# Reshaping a minibinder for a RovC-like DNA-binding domain

Our target comes from an alphaproteobacterial protein containing a T6SS transcription factor RovC-like DNA-binding domain: MGHSTPQFLDEPPQGQKLTSYDREHMTLYLRLLDADRDGADWREAVQILFGLNPDLDPEKCRQIHHTHLARAKWMTEHGYRELLRKDKSH

Our starting design is a minibinder of 87 residues: GLTAREQYDLLYERYFSRVAARAGGLSEEQLDRVLDEVEEELAEELEDIEEELSEEEYEEFPFAKFRPSKRLTRAMLAFYEAAEAAQ

Predicted structure:
Amino acid sequence: MGHSTPQFLDEPPQGQKLTSYDREHMTLYLRLLDADRDGADWREAVQILFGLNPDLDPEKCRQIHHTHLARAKWMTEHGYRELLRKDKSH
Amino acid sequence: GLTAREQYDLLYERYFSRVAARAGGLSEEQLDRVLDEVEEELAEELEDIEEELSEEEYEEFPFAKFRPSKRLTRAMLAFYEAAEAAQ
């Protein structure tokens, strides 16, 4: 039995800047938001996007899905606003 | 080759790669047009992928629609540009 794990952390590194992890997973974040907007079930999303089996370790799979989706939402909300604010307010 | 499912999974990689290649130095309006153009190009490629799906594959293709978030795409490009400048 070989490895089936993608290179995903349980939680993306936190911070208010783009990290190397974020750059390496930009398309993952796009897919997560697209799936969430379409109402995809988190079990389907984690299986398809992360290649994990949510039946084997559902709490970890749920954590991975939640933390990465939260990061994607945070970047969408804060990155755009911060750059617009800097242009206008200095 | 790649299966239809594998090709669909790569659409997001192609999307960001094409957008990033075209995005330097654009106004918000110009960037919006680039995002629309790339999405349209890939929508055509998605139609080709969908033509190759069996009925069984089509039923198991829950992310058949391809609608990448423009807001996240802009945020990612802006973060990338800001990280480059801070280097």

Let's look at the site, which is mostly helical. The target offers hydrophobic side chains such as L18, M26, L30, L33, I48 and M75, with charged ones such as R31, D34, R37 and D38 among them. The binder meets this surface with helix 1, helix 3 and the loop leading into helix 3.

Every structure and outcome here is a prediction, with no binding measurements behind it. We compare each mutant with the current lead and carry its mutations forward only if it ranks higher.

## 1. Q7→Y

We begin in binder helix 1, putting tyrosine in place of Q7, which has no steady contact with the target.

The ranking is essentially unchanged, so we keep the starting design. Y7 finds no partner either, probably because it lies outside the interface.

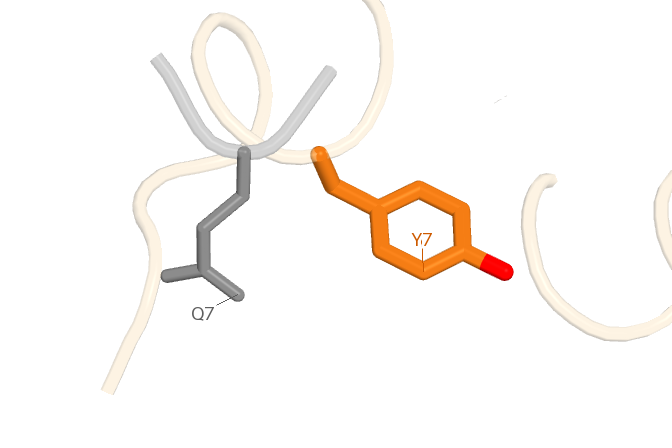
Q7→Y, with the old side chain gray and the new one orange; target residues, blue in close-ups, are too distant to appear here. Throughout, dashed lines are the polar contacts of just the one model drawn; some don't hold up in repeat predictions, and the text doesn't count them.

## 2. Y15→L and F66→Y

Now take two binder aromatics at the margin. Y15 in helix 1 grazes target L30, and F66 in the loop grazes target D34.

This mutant ranks lower and cannot be placed on the target with confidence. Such light contacts don't explain that; perhaps one or both residues support the binder's own fold.

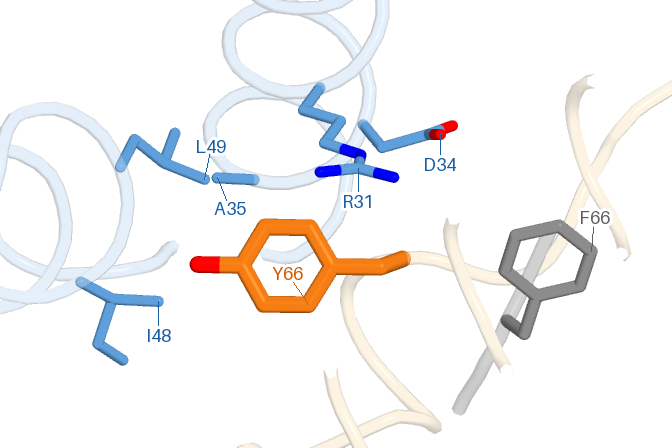
F66→Y near target R31, D34, A35, I48 and L49.

## 3. R5→K and Y80→V

Binder R5, in helix 1, only brushes target I48. Binder Y80, in helix 3, rests against target R23.

The pair is computed to be favorable and gives us a new lead. K5 lies against target I48 and L49, V80 meets target L18 and M26, and binder F63 adds contacts with target E44 and A45. Better hydrophobic packing is a plausible reason, though we can't divide the credit.

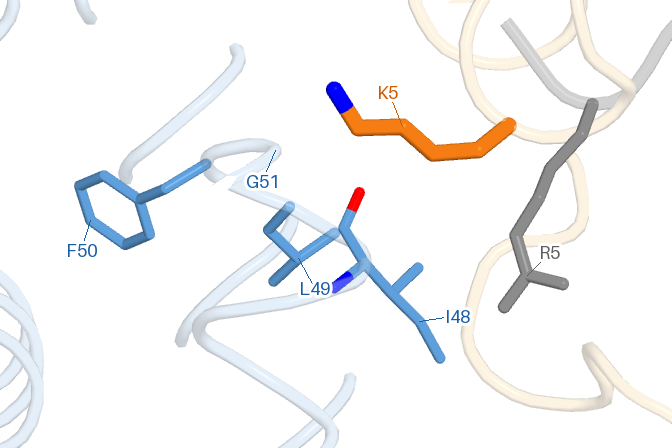
R5→K beside target I48, L49, F50 and G51, with the old binder laid onto the new pose.

## 4. D9→V

Binder D9, in helix 1, forms a salt bridge with target R31. Valine is similar in size but nonpolar.

The mutation is computed to be unfavorable, and no reliable pose emerges. The likely cost is the salt bridge, since valine has nothing to offer arginine's positive charge.

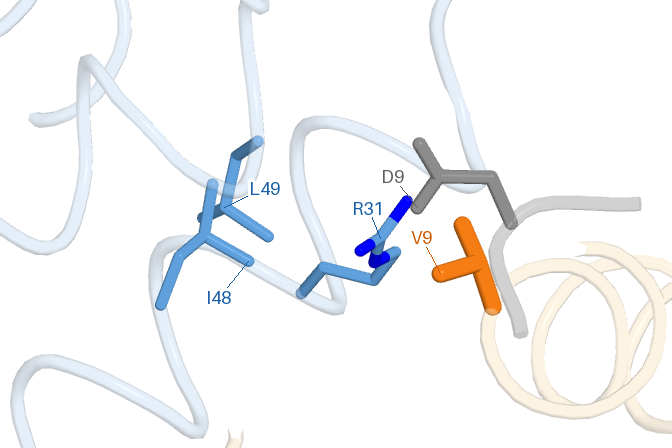
D9→V with target R31, I48 and L49.

## 5. K65→F and E84→R

In the binder loop, K65 lightly touches target R31. In helix 3, E84 forms a salt bridge with target R23.

Together the mutations rank lower, leaving the binder's placement uncertain. R84 may repel target R23, but the new phenylalanine could also be responsible.

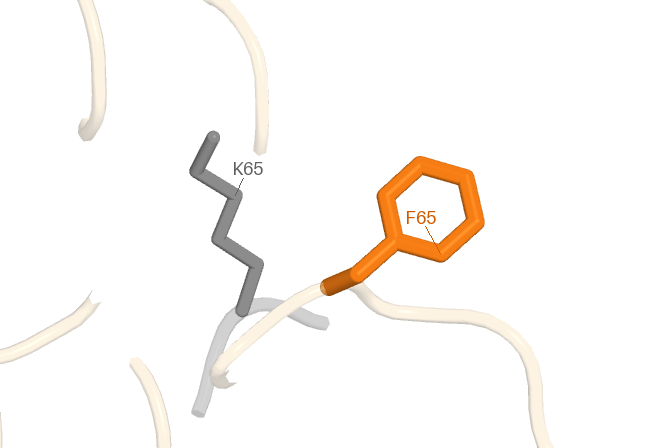
K65→F, with no target residue near enough to draw.

## 6. L26→R and L72→I

Binder L26 sits in a loop with no steady target partner, while binder L72, in helix 3, leans on target L33.

This mutant ranks far higher and becomes the current lead. I72 still meets target L33, and R26 still has no partner. The new contacts are elsewhere: binder S69 makes a backbone hydrogen bond with target D34, and binder R71 and A78 reach target Y80 and G79, respectively. Isoleucine branches closer to the backbone and may reseat helix 3, or arginine may suit an exposed loop better. Neither is tested alone.

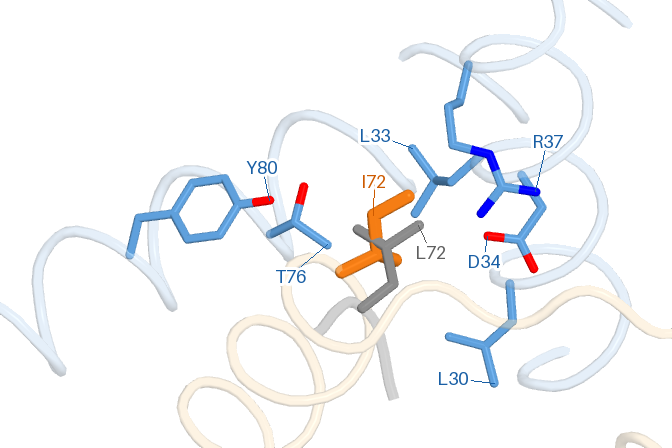
L72→I among target L30, L33, D34, R37, T76 and Y80.

## 7. E28→A

Binder E28, in helix 2, lies near another negative charge, target D87. What happens if we substitute alanine?

The mutant ranks about level, and E28 stays. A28 makes no steady target contact, so any repulsion it removes probably matters little.

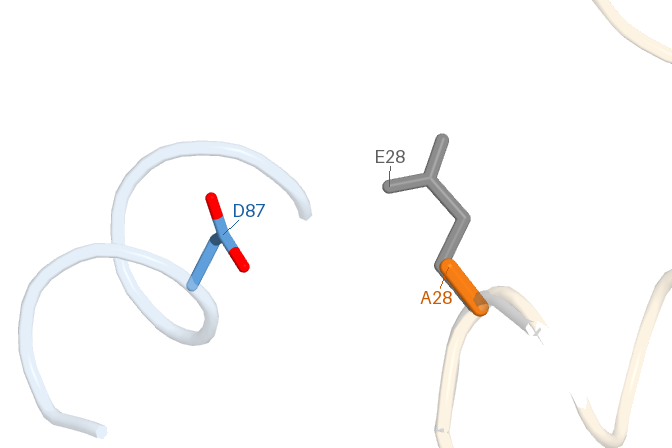
E28→A and target D87.

## 8. A78→V and E84→W

Here we enlarge two residues in binder helix 3. A78 fits against target G79 and L83, and E84 pairs with target R23.

The result is computed to be strongly unfavorable. V78 keeps both neighbors and adds target E82, while W84 loses the salt bridge and finds no replacement. That loss may be the cost, or valine may crowd a close approach between helices.

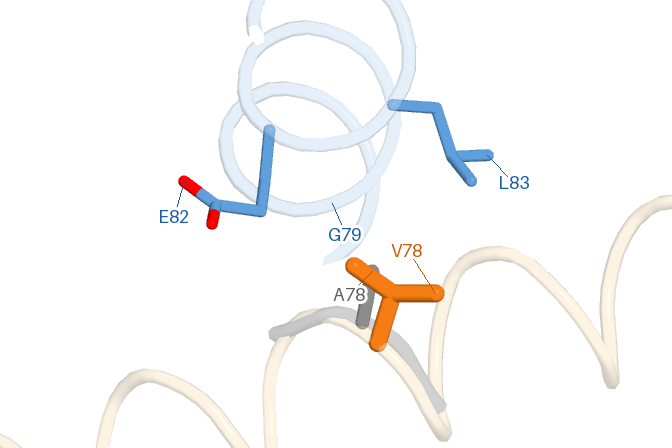
A78→V facing target G79, E82 and L83.

## 9. K5→W and Y8→W

Back in helix 1, binder K5 contacts target I48 and L49 and shares a backbone hydrogen bond with target R31. Binder Y8 just grazes that arginine.

With two tryptophans, the design ranks far lower. W5 retains only target I48, W8 gains nothing, and the binder loop loses contacts with target E44 and R31. The large rings may be hard to accommodate here.

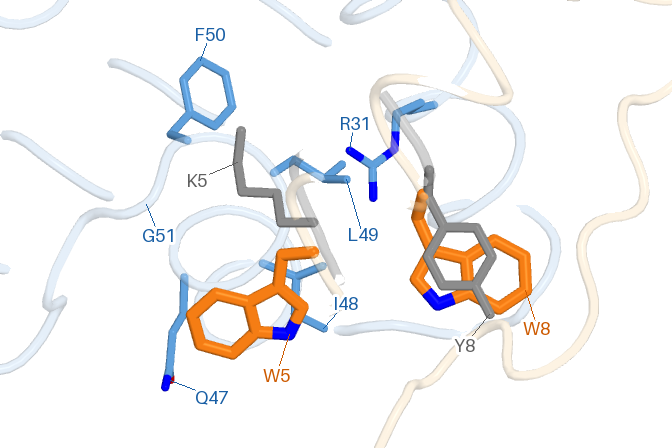
K5→W and Y8→W near target R31 and Q47 through G51.

## 10. F61→V and A75→G

Now we go smaller. Binder F61, in the loop, rests on target I48; binder A75, in helix 3, sits against target T76, G79 and Y80.

The mutant ranks higher, and both mutations join the lead. Both new residues touch the target only lightly. Binder R71 gains a backbone hydrogen bond with target Y80, while binder S69 loses its bond with target D34. Glycine usually destabilizes a helix, but it might allow a closer approach here. The contacts don't settle which mutation helps.

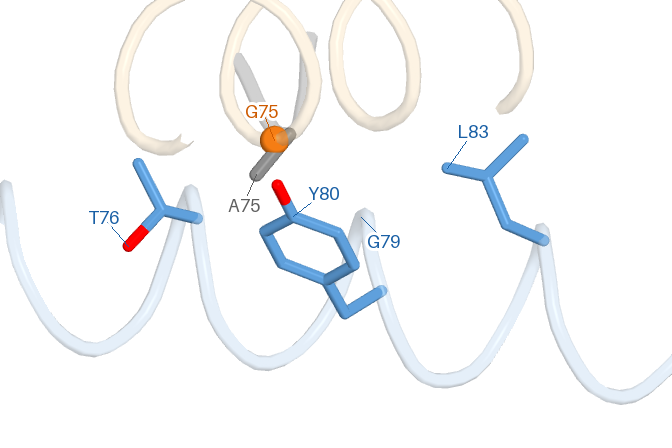
A75→G opposite target T76, G79, Y80 and L83.

## 11. R67→H and A82→R

Binder R67, in the loop, skims target D34 and R37 in the current lead. Binder A82, in helix 3, touches target E82.

This combination is computed to be unfavorable. Yet H67 makes a backbone hydrogen bond with target R37, and R82 gains a salt bridge to target E82 and a hydrogen bond to target H78. Those gains may be outweighed because R82 also approaches the positive target R85, and binder E81 loses its salt bridge to target K86.

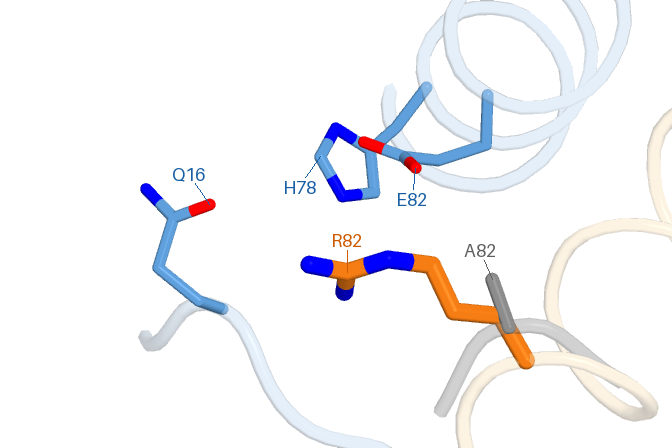
A82→R with target Q16, H78 and E82.

## 12. Y8→D and Y12→K

Two tyrosines in binder helix 1 become charged. Y8 has a backbone hydrogen bond with target R31. Y12 lies across target T27, L30 and R31 and hydrogen-bonds to target D34.

The design ranks far lower, with no trustworthy pose. Losing the aromatic surface is a likely cause, and K12 could also be repelled by target R31.

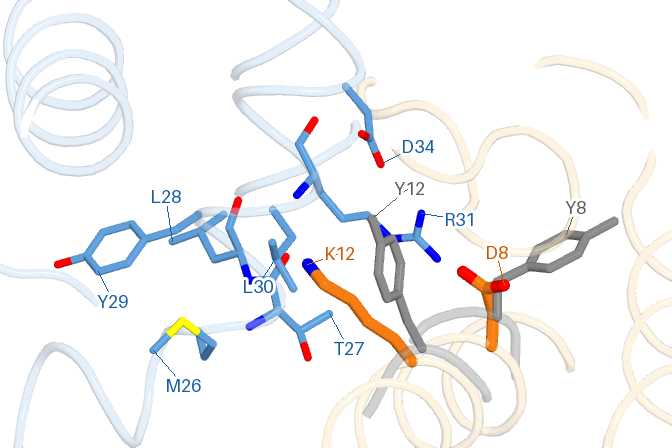
Y12→K and Y8→D laid onto the earlier design's pose, near target T27, L30, R31 and D34.

## 13. F79→L and A82→T

In helix 3, binder F79 nestles among target L18, W74, M75 and H78, and binder A82 touches target E82.

These mutations are computed to be strongly unfavorable. T82 hydrogen-bonds to target E82, but L79 loses target W74 while picking up G79, and binder R71 lets go of target Y80. Leucine may fill this pocket less well than a flat ring, though threonine's poor fit to helices could contribute.

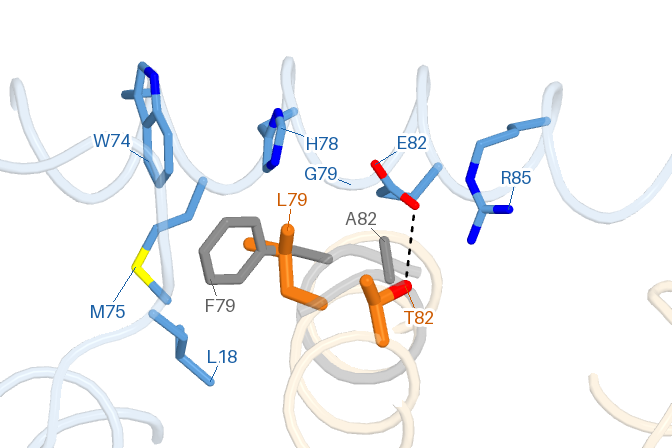
F79→L and A82→T with target L18, W74, M75, H78 and E82.

## 14. K5→R

Binder K5 currently lies against target I48 and L49. This mutation restores the starting residue.

It ranks higher, and we carry it forward. R5 extends along target L49, F50 and G51 and makes a backbone hydrogen bond with target R31, so its longer reach probably helps. This hints that Y80→V drove the gain in mutant 3, although the binder has changed since then.

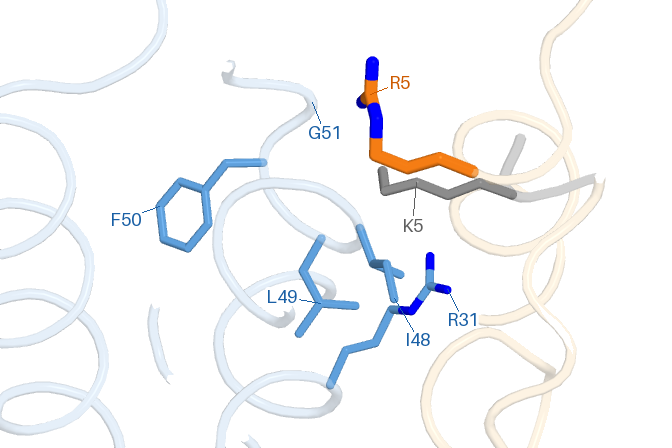
K5→R beside target R31 and I48 through G51.

## 15. Y8→M and Y12→F

We return to the helix 1 tyrosines with nonpolar replacements. Binder Y8 brushes target R31, and binder Y12 covers target T27 and R31.

The mutant ranks lower. F12 keeps both neighbors and adds a backbone hydrogen bond with target T27, but M8 has no steady contact. The pose shifts, and binder R5 leaves target R31, L49 and F50 for the backbone of target I48. One or both tyrosines may help position the helix.

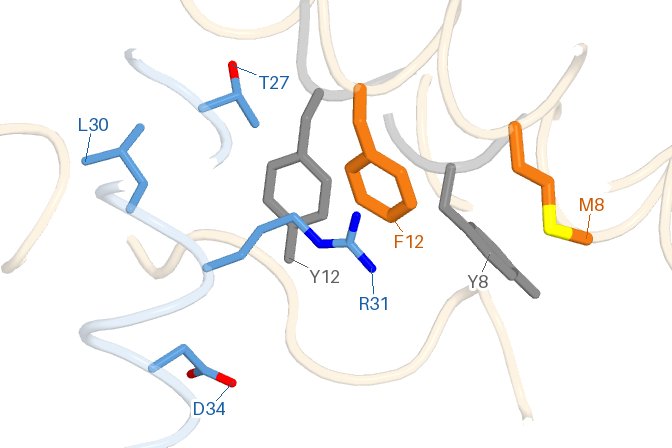
Y12→F and Y8→M near target T27, L30, R31 and D34.

## 16. F16→V and M76→Q

Binder F16, in helix 1, and M76, in helix 3, converge on target M26 and L30. M76 also reaches target M75 and T76.

The pair ranks far lower. The binder shifts, neither new residue reaches target M26, and Q76 loses target M75 while gaining L33. A smaller side chain and a polar amide probably cover this hydrophobic patch poorly.

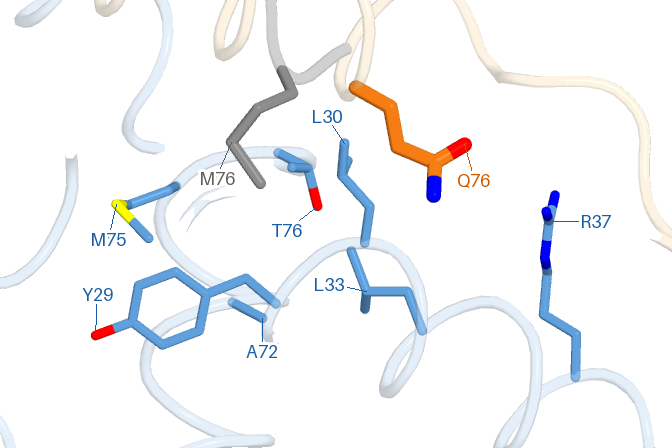
M76→Q among target Y29, L30, L33, M75 and T76.

## 17. I72→M and E81→D

Both mutations keep the chemical class in binder helix 3. I72 contacts target L30, L33, D34 and R37, while E81 forms a salt bridge with target K86.

The outcome is computed to be strongly unfavorable. D81 preserves the salt bridge, but M72 touches only target L33 and T76, and helix 1 loses contacts with target T27 and F50. That points toward side-chain shape at position 72, without isolating it.

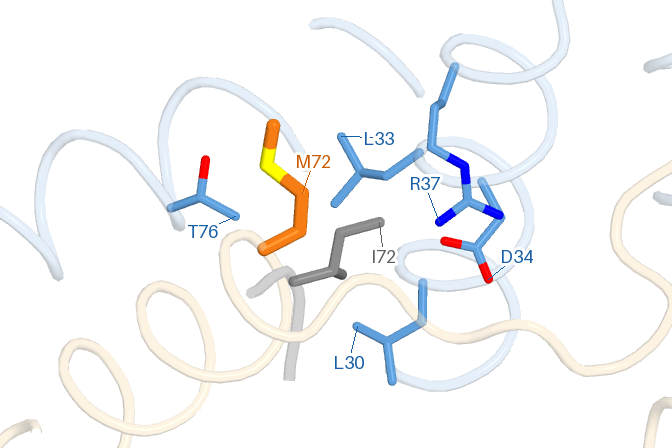
I72→M with target L30, L33, D34, R37 and T76.

## 18. R5→L and E13→N

In helix 1, binder R5 spans target L49 through G51 and has a backbone hydrogen bond with target R31. Binder E13 has one with target T27.

This mutant ranks far lower, so the lead stands. N13 still hydrogen-bonds to target T27, but L5 reaches only target I48, and the binder loop loses polar contacts with target D34 and R37. Losing arginine's reach is a plausible cause, though N13 may share the blame.

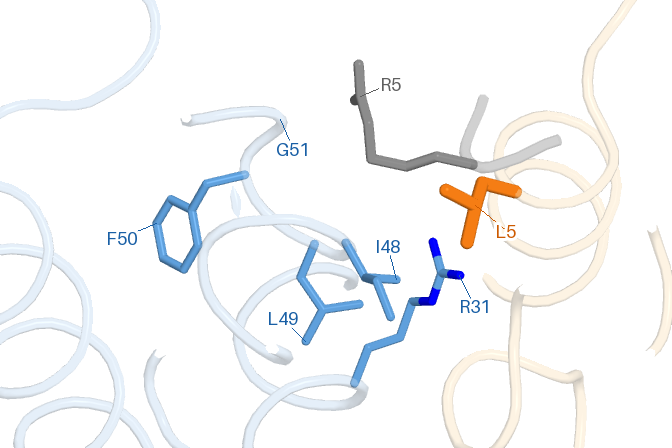
R5→L near target R31 and I48 through G51.

## What this target wants from a binder

The best design overall is mutant 14: GLTAREQYDLLYERYFSRVAARAGGRSEEQLDRVLDEVEEELAEELEDIEEELSEEEYEEVPFAKFRPSKRITRGMLAFVEAAEAAQ

It carries L26→R, F61→V, L72→I, A75→G and Y80→V. It ranks far higher than the start, and its interface is predicted with confidence.

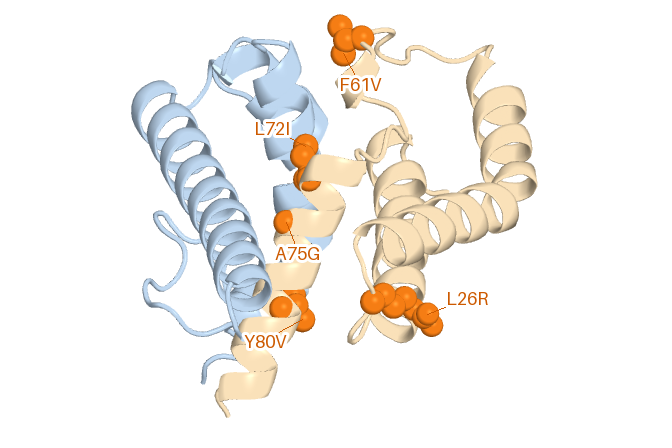
The final complex, with the target pale blue, the binder pale orange and side chains that differ from the start as orange spheres.

So what should we take away? The predictions favor a closely fitted hydrophobic center: binder F16 and M76 over target M26 and L30, isoleucine at binder 72 against target L33, and an aromatic ring at binder 79 beside target W74. They favor small residues at binder 75 and 78, facing target G79, and a compact valine at binder 80 on target L18. Binder F63, never mutated here, covers the patch around target A45 and I48.

Around that center, they favor arginine at binder 5, aspartate at 9 to pair with target R31, and tyrosines at 8 and 12. The modelled charges are complementary too: binder R67 meets target D34 and D38, binder E81 meets target K86, and binder E84 meets target R23.

The predictions discourage tryptophans at binder 5 and 8, smaller or polar replacements at 16, 76 and 79, and giving up the acids at 9 and 84. Most of these preferences come from paired mutations, so hold them loosely at any one position. And look at the whole interface, because a mutant can gain a salt bridge and still rank lower.